Engineer: The target is an ArsC/Spx/MgsR family protein from an unclassified Enterococcus.

Target sequence: MLTVYSSQNCTSSIKTKRWLEKNNVDFIEKSIAPQSMKSKDIKLLLRMIEDGPSELLNIYYKNIYCEFINHLNINELKFFLNDKPYVIQTPILVDEFRIVTGYNEFELLRFLPKRIERFDLASI

Starting minibinder: MLDLEILRKILKLSDTLDEPDAPFVLSIFIKARKAAKVDKEEAEEIIEKIREKVEELAKENPDNAEQLEELYKLIVSHIREKVKKREEEEKN

Modelled complex:
Amino acid sequence: MLTVYSSQNCTSSIKTKRWLEKNNVDFIEKSIAPQSMKSKDIKLLLRMIEDGPSELLNIYYKNIYCEFINHLNINELKFFLNDKPYVIQTPILVDEFRIVTGYNEFELLRFLPKRIERFDLASI
Amino acid sequence: MLDLEILRKILKLSDTLDEPDAPFVLSIFIKARKAAKVDKEEAEEIIEKIREKVEELAKENPDNAEQLEELYKLIVSHIREKVKKREEEEKN
């Protein structure tokens, strides 16, 4: 099941949700705001990222926080992201297979079902 | 916990500083964590390096000098407490 972490007044979050709805992709939405992230959210994101928590950072904050955030333990990361939710690049899309940050139509195609394998059988 | 109190103070100080000083304050937290996990001799070497950074930051940022000194005292106390506790556990 796809989860979309979004923030208020984020154009990229709005575009992403609109794209998913237009393409009939089901998702659960979770809002990113001060103190909104639970331990289970942090654990899920850490499981899916490859190069460390700095992958979650907005480009404007990478210079300040990139080295620092990658050294935080899970409790410290939870505290940091809940204290400064605005450093997070939204939206964050995560399912069982992958994580994507920001609005990226090329990456969004990965969340479509494999229509060809199922519909080719039906159309024959 | 004392780790989160130190983190809170580090983040508050970094918010008042410009580049390149903000990342330097954040780097103090990383050094403090390392110092809390190594032996006493290595921990004291890292504490000395933290002192040097704090003194440099305070000189460059006089309005933050009191907060930096308070942060340093908290960090040193935390490191020495962790090192002492670990040494006591190893004796038993």

Analyst: All structures and binding outcomes here are predictions from a modeled interface, not measurements.

Engineer: What happens with p.Ser14Leu in the binder's helix 1 and p.Arg33Lys in its helix 2?

Analyst: Predicted affinity is higher, and this design becomes the baseline. Ser14 only grazes target Tyr65, whereas leucine packs against Tyr65 and Lys84, plausibly burying more nonpolar surface. Lys33 loses arginine's packing on target Glu76 but keeps the salt bridge to it and the hydrogen bond to the target's His71 backbone. Elsewhere, binder Leu11 trades target Phe68 for Asp83, and binder Glu19 reaches target Ile64. Neither change can take sole credit.

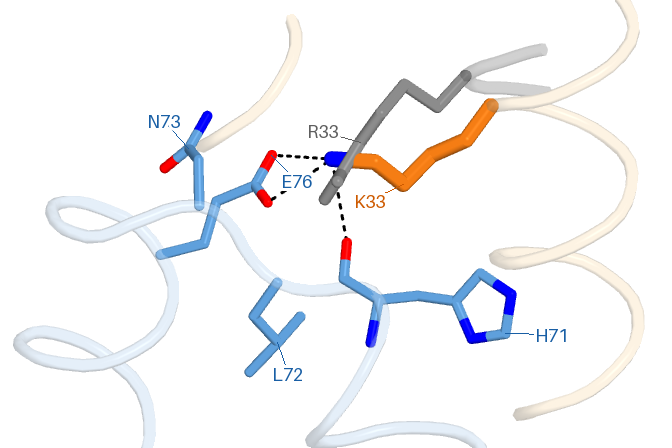
The p.Arg33Lys change, with the old side chain gray, the new one orange, and target His71, Leu72, Asn73 and Glu76 blue. Only one of the repeated predictions is pictured each time, with dashes for its possible hydrogen bonds; the text follows the consensus of the predictions, so the two can differ.

Engineer: What about p.Leu7Lys in helix 1 with p.Leu26Asn in helix 2?

Analyst: That design is far inferior by the score. In the baseline, Leu7 lies against target Phe68, Glu76 and Phe79, and Leu26 against target Ile64, Tyr65 and Phe68. The variant has no reliable pose, but polar replacements probably suit this largely hydrophobic surface poorly.

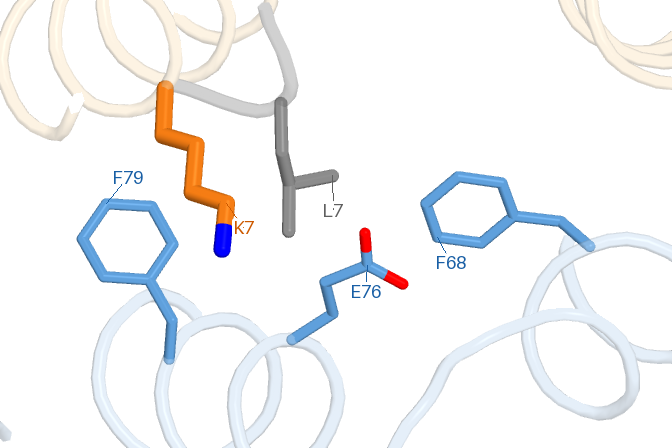
The p.Leu7Lys change laid onto the baseline pose, beside target Phe68, Glu76 and Phe79.

Engineer: And p.Arg8Glu in helix 1 with p.Phe29Tyr in helix 2?

Analyst: Predicted affinity is much lower. Arg8 normally rests on target Phe79, and Phe29 on target Phe68 and Leu72. One change reverses a charge and the other adds a hydroxyl, but the new contacts are too uncertain to show which matters.

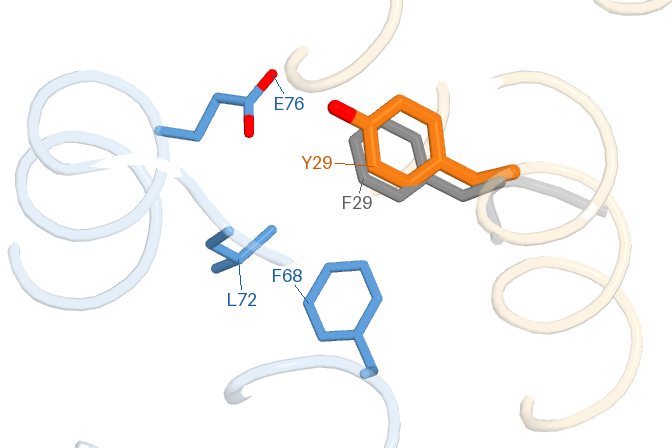
The p.Phe29Tyr change overlaid on the baseline pose, with target Phe68, Leu72 and Glu76.

Engineer: How do p.Ile30Met and p.Lys33Glu, both in helix 2, fare?

Analyst: They are predicted to impair binding severely. Methionine keeps isoleucine's contacts with target Glu67 and His71 but loses Phe68. Glu33 gives up the hydrogen bond to the target's His71 backbone and the salt bridge to Glu76, instead putting two negative charges close together. Repulsion is a likely contributor, though it is not isolated.

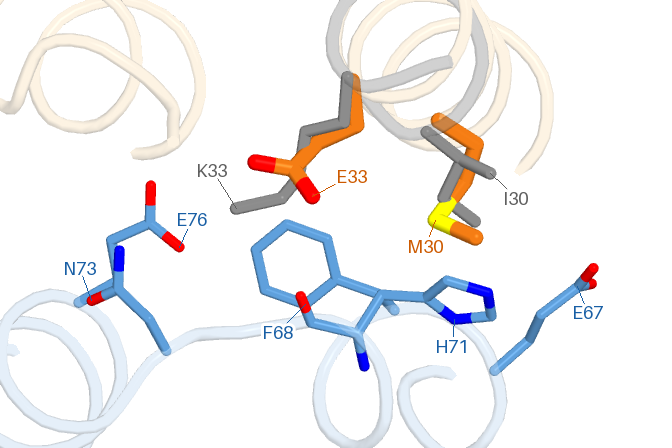
The p.Ile30Met and p.Lys33Glu changes near target Glu67, Phe68, His71 and Glu76.

Engineer: What comes of p.Leu14Tyr with p.Leu26Ile?

Analyst: By the score, it is far inferior. Leu14 meets target Tyr65 and Lys84, and Leu26 shares that tyrosine, but their replacements cannot be placed with confidence. A bulky ring at 14, or branching nearer the backbone at 26, may spoil the fit.

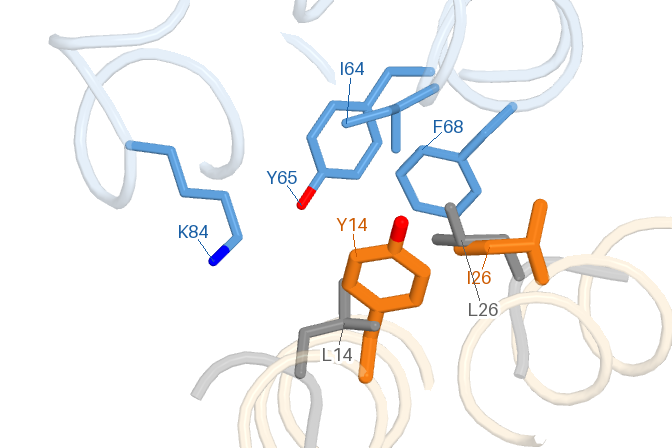
The p.Leu26Ile and p.Leu14Tyr changes with target Ile64, Tyr65, Phe68 and Lys84.

Engineer: Take p.Leu11Glu in helix 1, together with p.Phe29Trp.

Analyst: The pair has much lower predicted affinity, and no dependable pose. Leu11 sits among target Phe79, Phe80, Asp83 and Lys84, where a carboxylate would probably be costly to bury. Tryptophan may also be too large for Phe29's place against target Phe68 and Leu72.

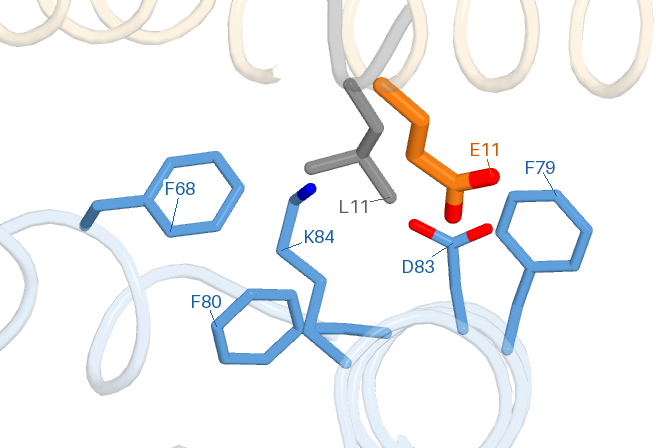
The p.Leu11Glu change on the baseline pose, among target Phe79, Phe80, Asp83 and Lys84.

Engineer: What do p.Leu11Met and p.Leu26Thr do?

Analyst: They are predicted to impair binding greatly, and the arrangement of the complex is unresolved. Both leucines contact target aromatic rings in the baseline. Methionine is more flexible and threonine smaller and more polar, so either could loosen that packing.

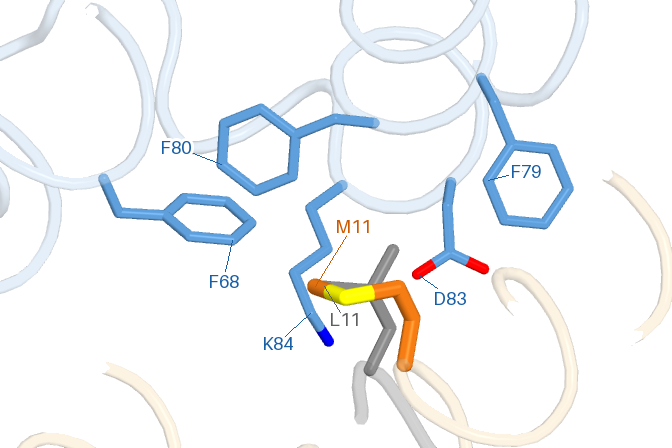
The p.Leu11Met change superimposed on the baseline pose, near target Phe68, Phe79 and Phe80.

Engineer: And p.Leu14Glu with p.Ile30Lys?

Analyst: This design is far inferior by the score. Charges replace Leu14, beside target Tyr65 and Lys84, and Ile30, against target Glu67, Phe68 and His71. No trustworthy pose emerges, but the nearby opposite charges apparently fail to compensate for losing nonpolar side chains.

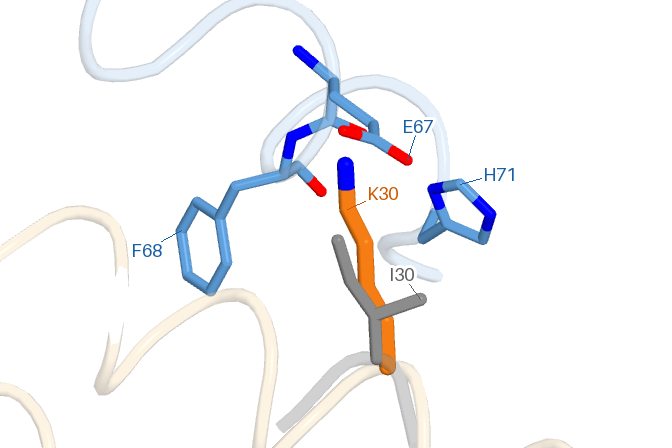
The p.Ile30Lys change set on the baseline pose, with target Glu67, Phe68 and His71.

Engineer: How about p.Asp15Lys in helix 1 with p.Ile30His?

Analyst: Predicted affinity is sharply lower. Asp15 forms a salt bridge with target Lys84, which lysine would presumably repel, and histidine puts a polar ring where Ile30 meets target Phe68. Both explanations rest on the baseline, since the variant's placement is uncertain.

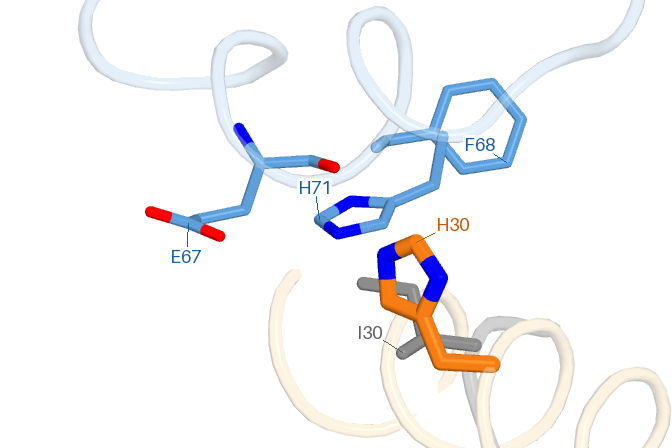
The p.Ile30His change beside target Glu67, Phe68 and His71.

Engineer: What is the result for p.Leu11Gln with p.Ile30Met?

Analyst: It is far inferior by the score, without a convincing pose. Glutamine is neutral, yet its amide may be too polar for Leu11's place on target Phe79 and Phe80. Met30 has now appeared in two poor designs, though never alone.

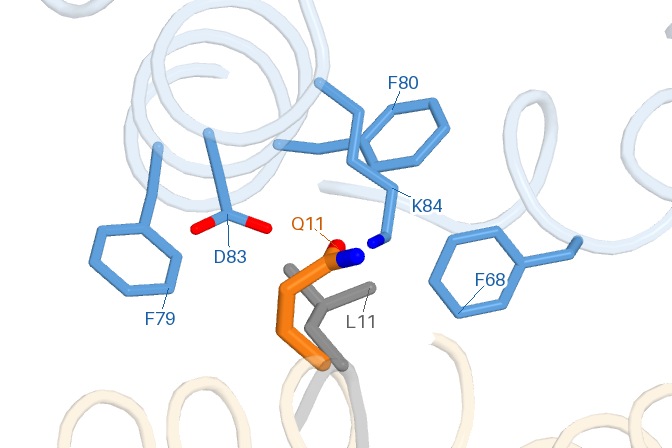
The p.Leu11Gln change mapped onto the baseline pose, near target Phe79, Phe80 and Lys84.

Engineer: Consider p.Leu4Glu in helix 1 with p.Leu26His.

Analyst: Together they are predicted to impair binding heavily. Leu4 leans on target Glu76, so glutamate could bring repulsion, while histidine may match Leu26's hydrophobic surroundings badly. The new contacts cannot be established.

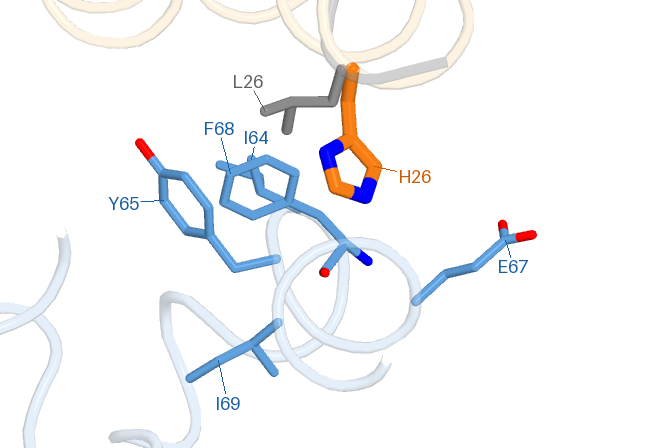
The p.Leu26His change on the baseline pose, facing target Ile64, Tyr65 and Phe68.

Engineer: What about p.Leu14Val with p.Phe29Tyr?

Analyst: This design is superior by the score and becomes the baseline. Tyr29 keeps the ring contacts with target Phe68 and Leu72, and adds packing and a hydrogen bond to Glu76. Val14 retains target Tyr65 but not Lys84, and binder Leu11 regains target Phe68. The hydroxyl plausibly helps, though valine may contribute. Tyrosine's earlier poor showing may therefore reflect its pairing with p.Arg8Glu.

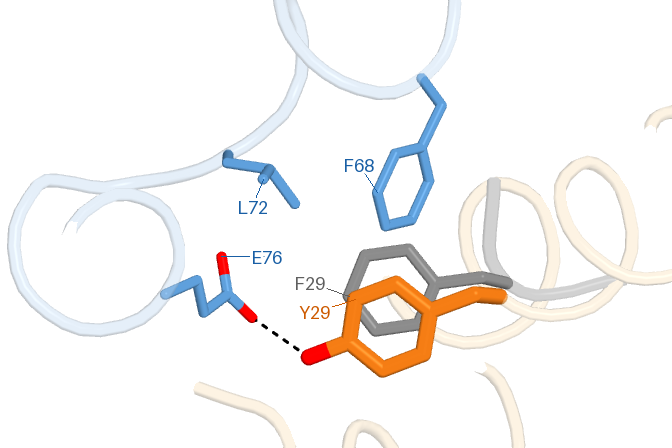
The p.Phe29Tyr change with target Phe68, Leu72 and Glu76.

Engineer: How does p.Leu26Phe with p.Lys33Asn compare?

Analyst: Its predicted affinity is far lower than the new baseline's, and its pose is doubtful. Phenylalanine may crowd Leu26's site at target Ile64, Tyr65 and Phe68. Short, neutral asparagine cannot reproduce Lys33's salt bridge to target Glu76.

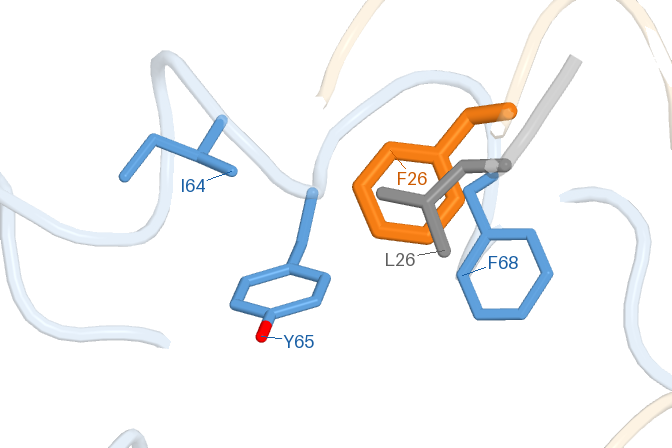
The p.Leu26Phe change next to target Ile64, Tyr65 and Phe68.

Engineer: And p.Leu11Ile with p.Glu19Arg, the latter in helix 2?

Analyst: The design is inferior by the score. Ile11 keeps target Phe79, Phe80 and Lys84 but loses Phe68 and Asp83. Arg19 only brushes target Ile64, where glutamate packs. Thinner contact at either site could explain the decline.

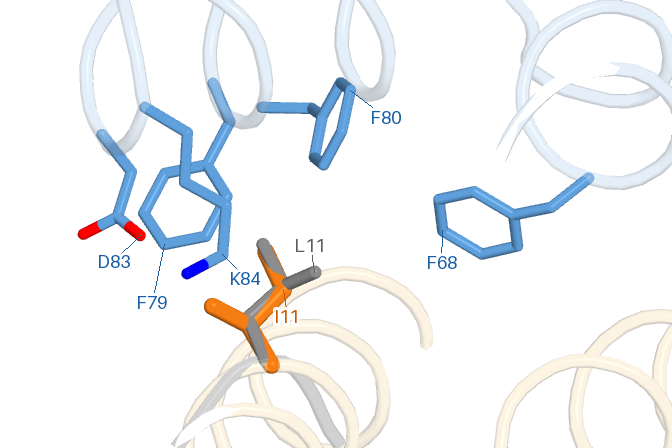
The p.Leu11Ile change with target Phe68, Phe79, Phe80, Asp83 and Lys84.

Engineer: What if p.Leu11Ile comes with p.Leu26Phe?

Analyst: Predicted affinity is much lower, and the binder has no clear placement. Both baseline leucines touch target Phe68. Their replacements remain hydrophobic, which suggests that shape matters here as well.

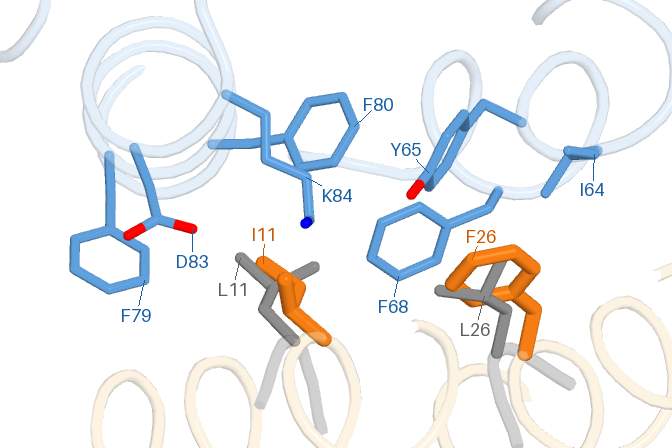
The p.Leu11Ile and p.Leu26Phe changes among target Ile64, Tyr65, Phe68, Phe79 and Phe80.

Engineer: How do p.Leu4Arg and p.Leu7Lys fare?

Analyst: They are predicted to impair binding markedly. Both leucines pack against target Glu76 and Phe79, and Leu7 also reaches target Phe68. Positive charges could in principle pair with the glutamate, but covering the rings seems more valuable. There is no firm pose to confirm this.

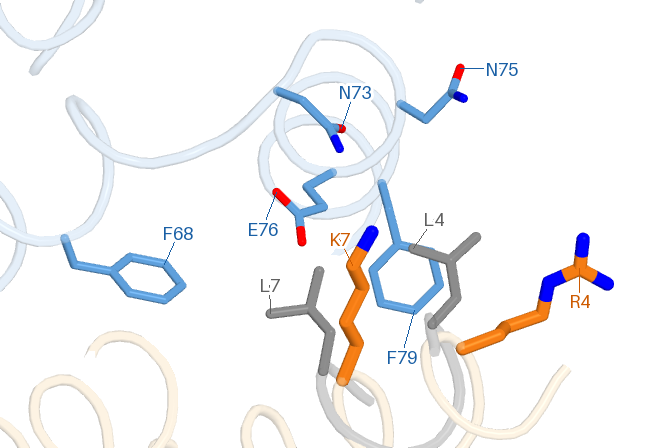
The p.Leu7Lys and p.Leu4Arg changes laid onto the baseline pose, near target Phe68, Glu76 and Phe79.

Engineer: What happens with p.Pro23Ile in helix 2 and p.Tyr72Phe in the binder's helix 4?

Analyst: They are predicted to improve binding, and both join the baseline. Pro23 has no consistent target contact, whereas isoleucine packs against target Ile64, although binder Tyr29 loses target Leu72. Isoleucine may extend the hydrophobic interface and suit a helix better than proline. Neither residue at binder position 72 steadily touches the target, but an indirect effect remains possible.

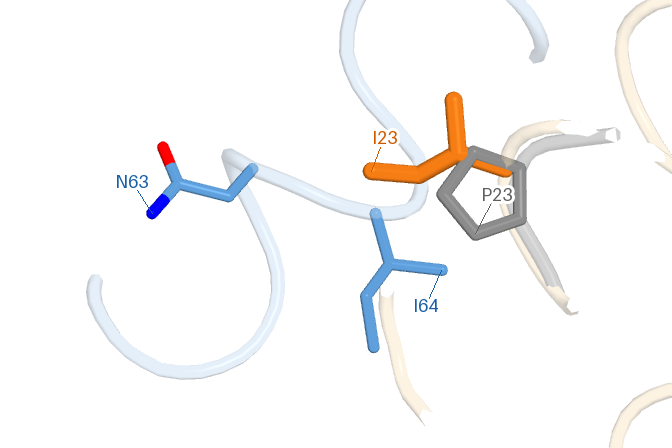
The p.Pro23Ile change beside target Asn63 and Ile64.

Engineer: And p.Arg8Ala with p.Asn64Val, the latter in the binder's helix 4?

Analyst: Predicted affinity is essentially unchanged, so the baseline stays. Alanine still contacts target Phe79, suggesting that arginine's length and charge are dispensable there. Binder position 64 makes no lasting target contact before or after.

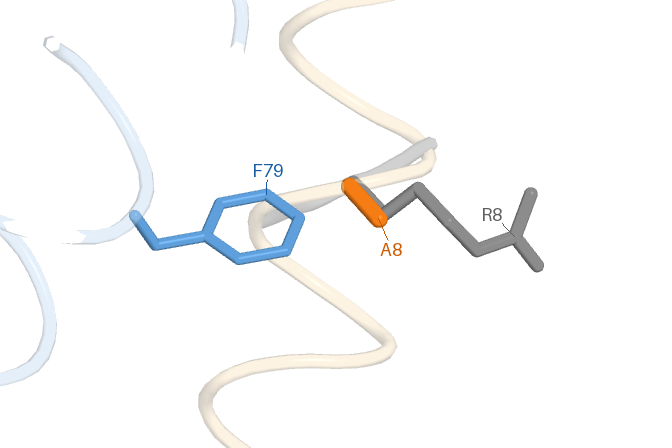
The p.Arg8Ala change next to target Phe79.

Engineer: What about p.Asp15Gln with p.Leu26Met?

Analyst: That design is inferior by the score. Asp15 has a salt bridge to target Lys84 and a hydrogen bond to target Tyr86, while glutamine merely skims Lys84. A backbone hydrogen bond between binder Leu11 and target Lys84 also disappears. Met26 keeps leucine's packing partners, so the lost polar contacts are the likelier cause, though methionine may share the blame.

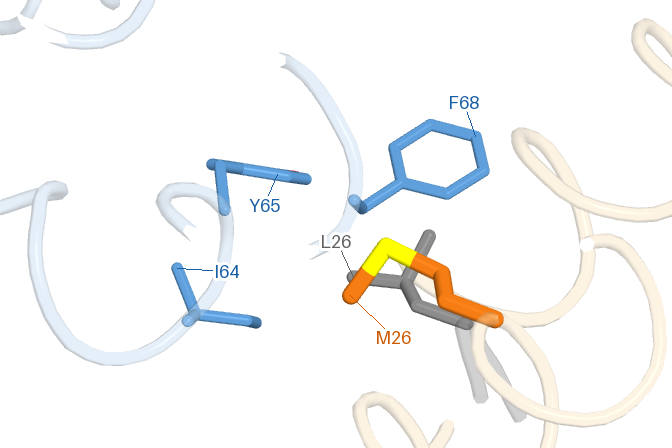
The p.Leu26Met change with target Ile64, Tyr65 and Phe68.

Engineer: Which design is best overall?

Analyst: The one carrying p.Ser14Val, p.Pro23Ile, p.Phe29Tyr, p.Arg33Lys and p.Tyr72Phe. It is far superior to the start by the score, and its interface is predicted with confidence.

Final sequence: MLDLEILRKILKLVDTLDEPDAIFVLSIYIKAKKAAKVDKEEAEEIIEKIREKVEELAKENPDNAEQLEELFKLIVSHIREKVKKREEEEKN

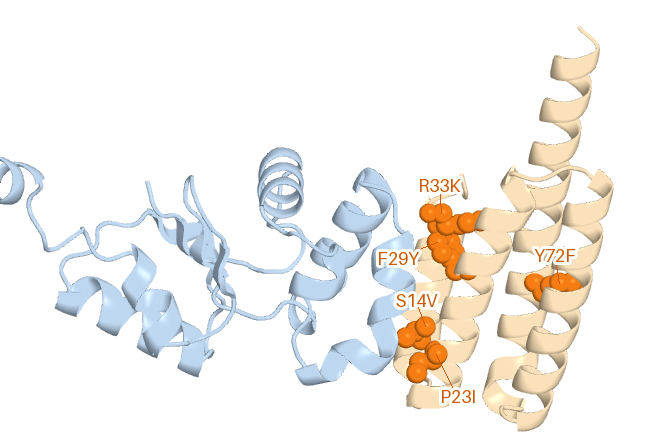
The final complex, with the target pale blue, the binder pale orange and side chains that differ from the start as orange spheres.

Engineer: What does this target want from a binder?

Analyst: The predictions favor two helices covering its aromatic surface with aliphatic side chains. On helix 1, Leu4, Leu7 and Leu11 gather around target Phe79, with Leu11 also reaching target Phe68 and Phe80. On helix 2, Ile23 meets target Ile64, Leu26 covers target Ile64, Tyr65 and Phe68, and Ile30 lies against target Glu67, Phe68 and His71. A modest nonpolar residue appears to suit binder position 14, and position 8 tolerates alanine.

Around that core, they favor matched polar groups: binder Asp15 for target Lys84 and Tyr86, binder Tyr29 for a ring against target Phe68 and a hydrogen bond to Glu76, and a positive residue at binder position 33 for target Glu76 and the His71 backbone.

They disfavor charged or polar replacements in the core, losing the charge at 15 or 33, and reshaping Leu11 or Leu26, even with other hydrophobic residues. Because the changes come in pairs, each single-position preference remains an inference.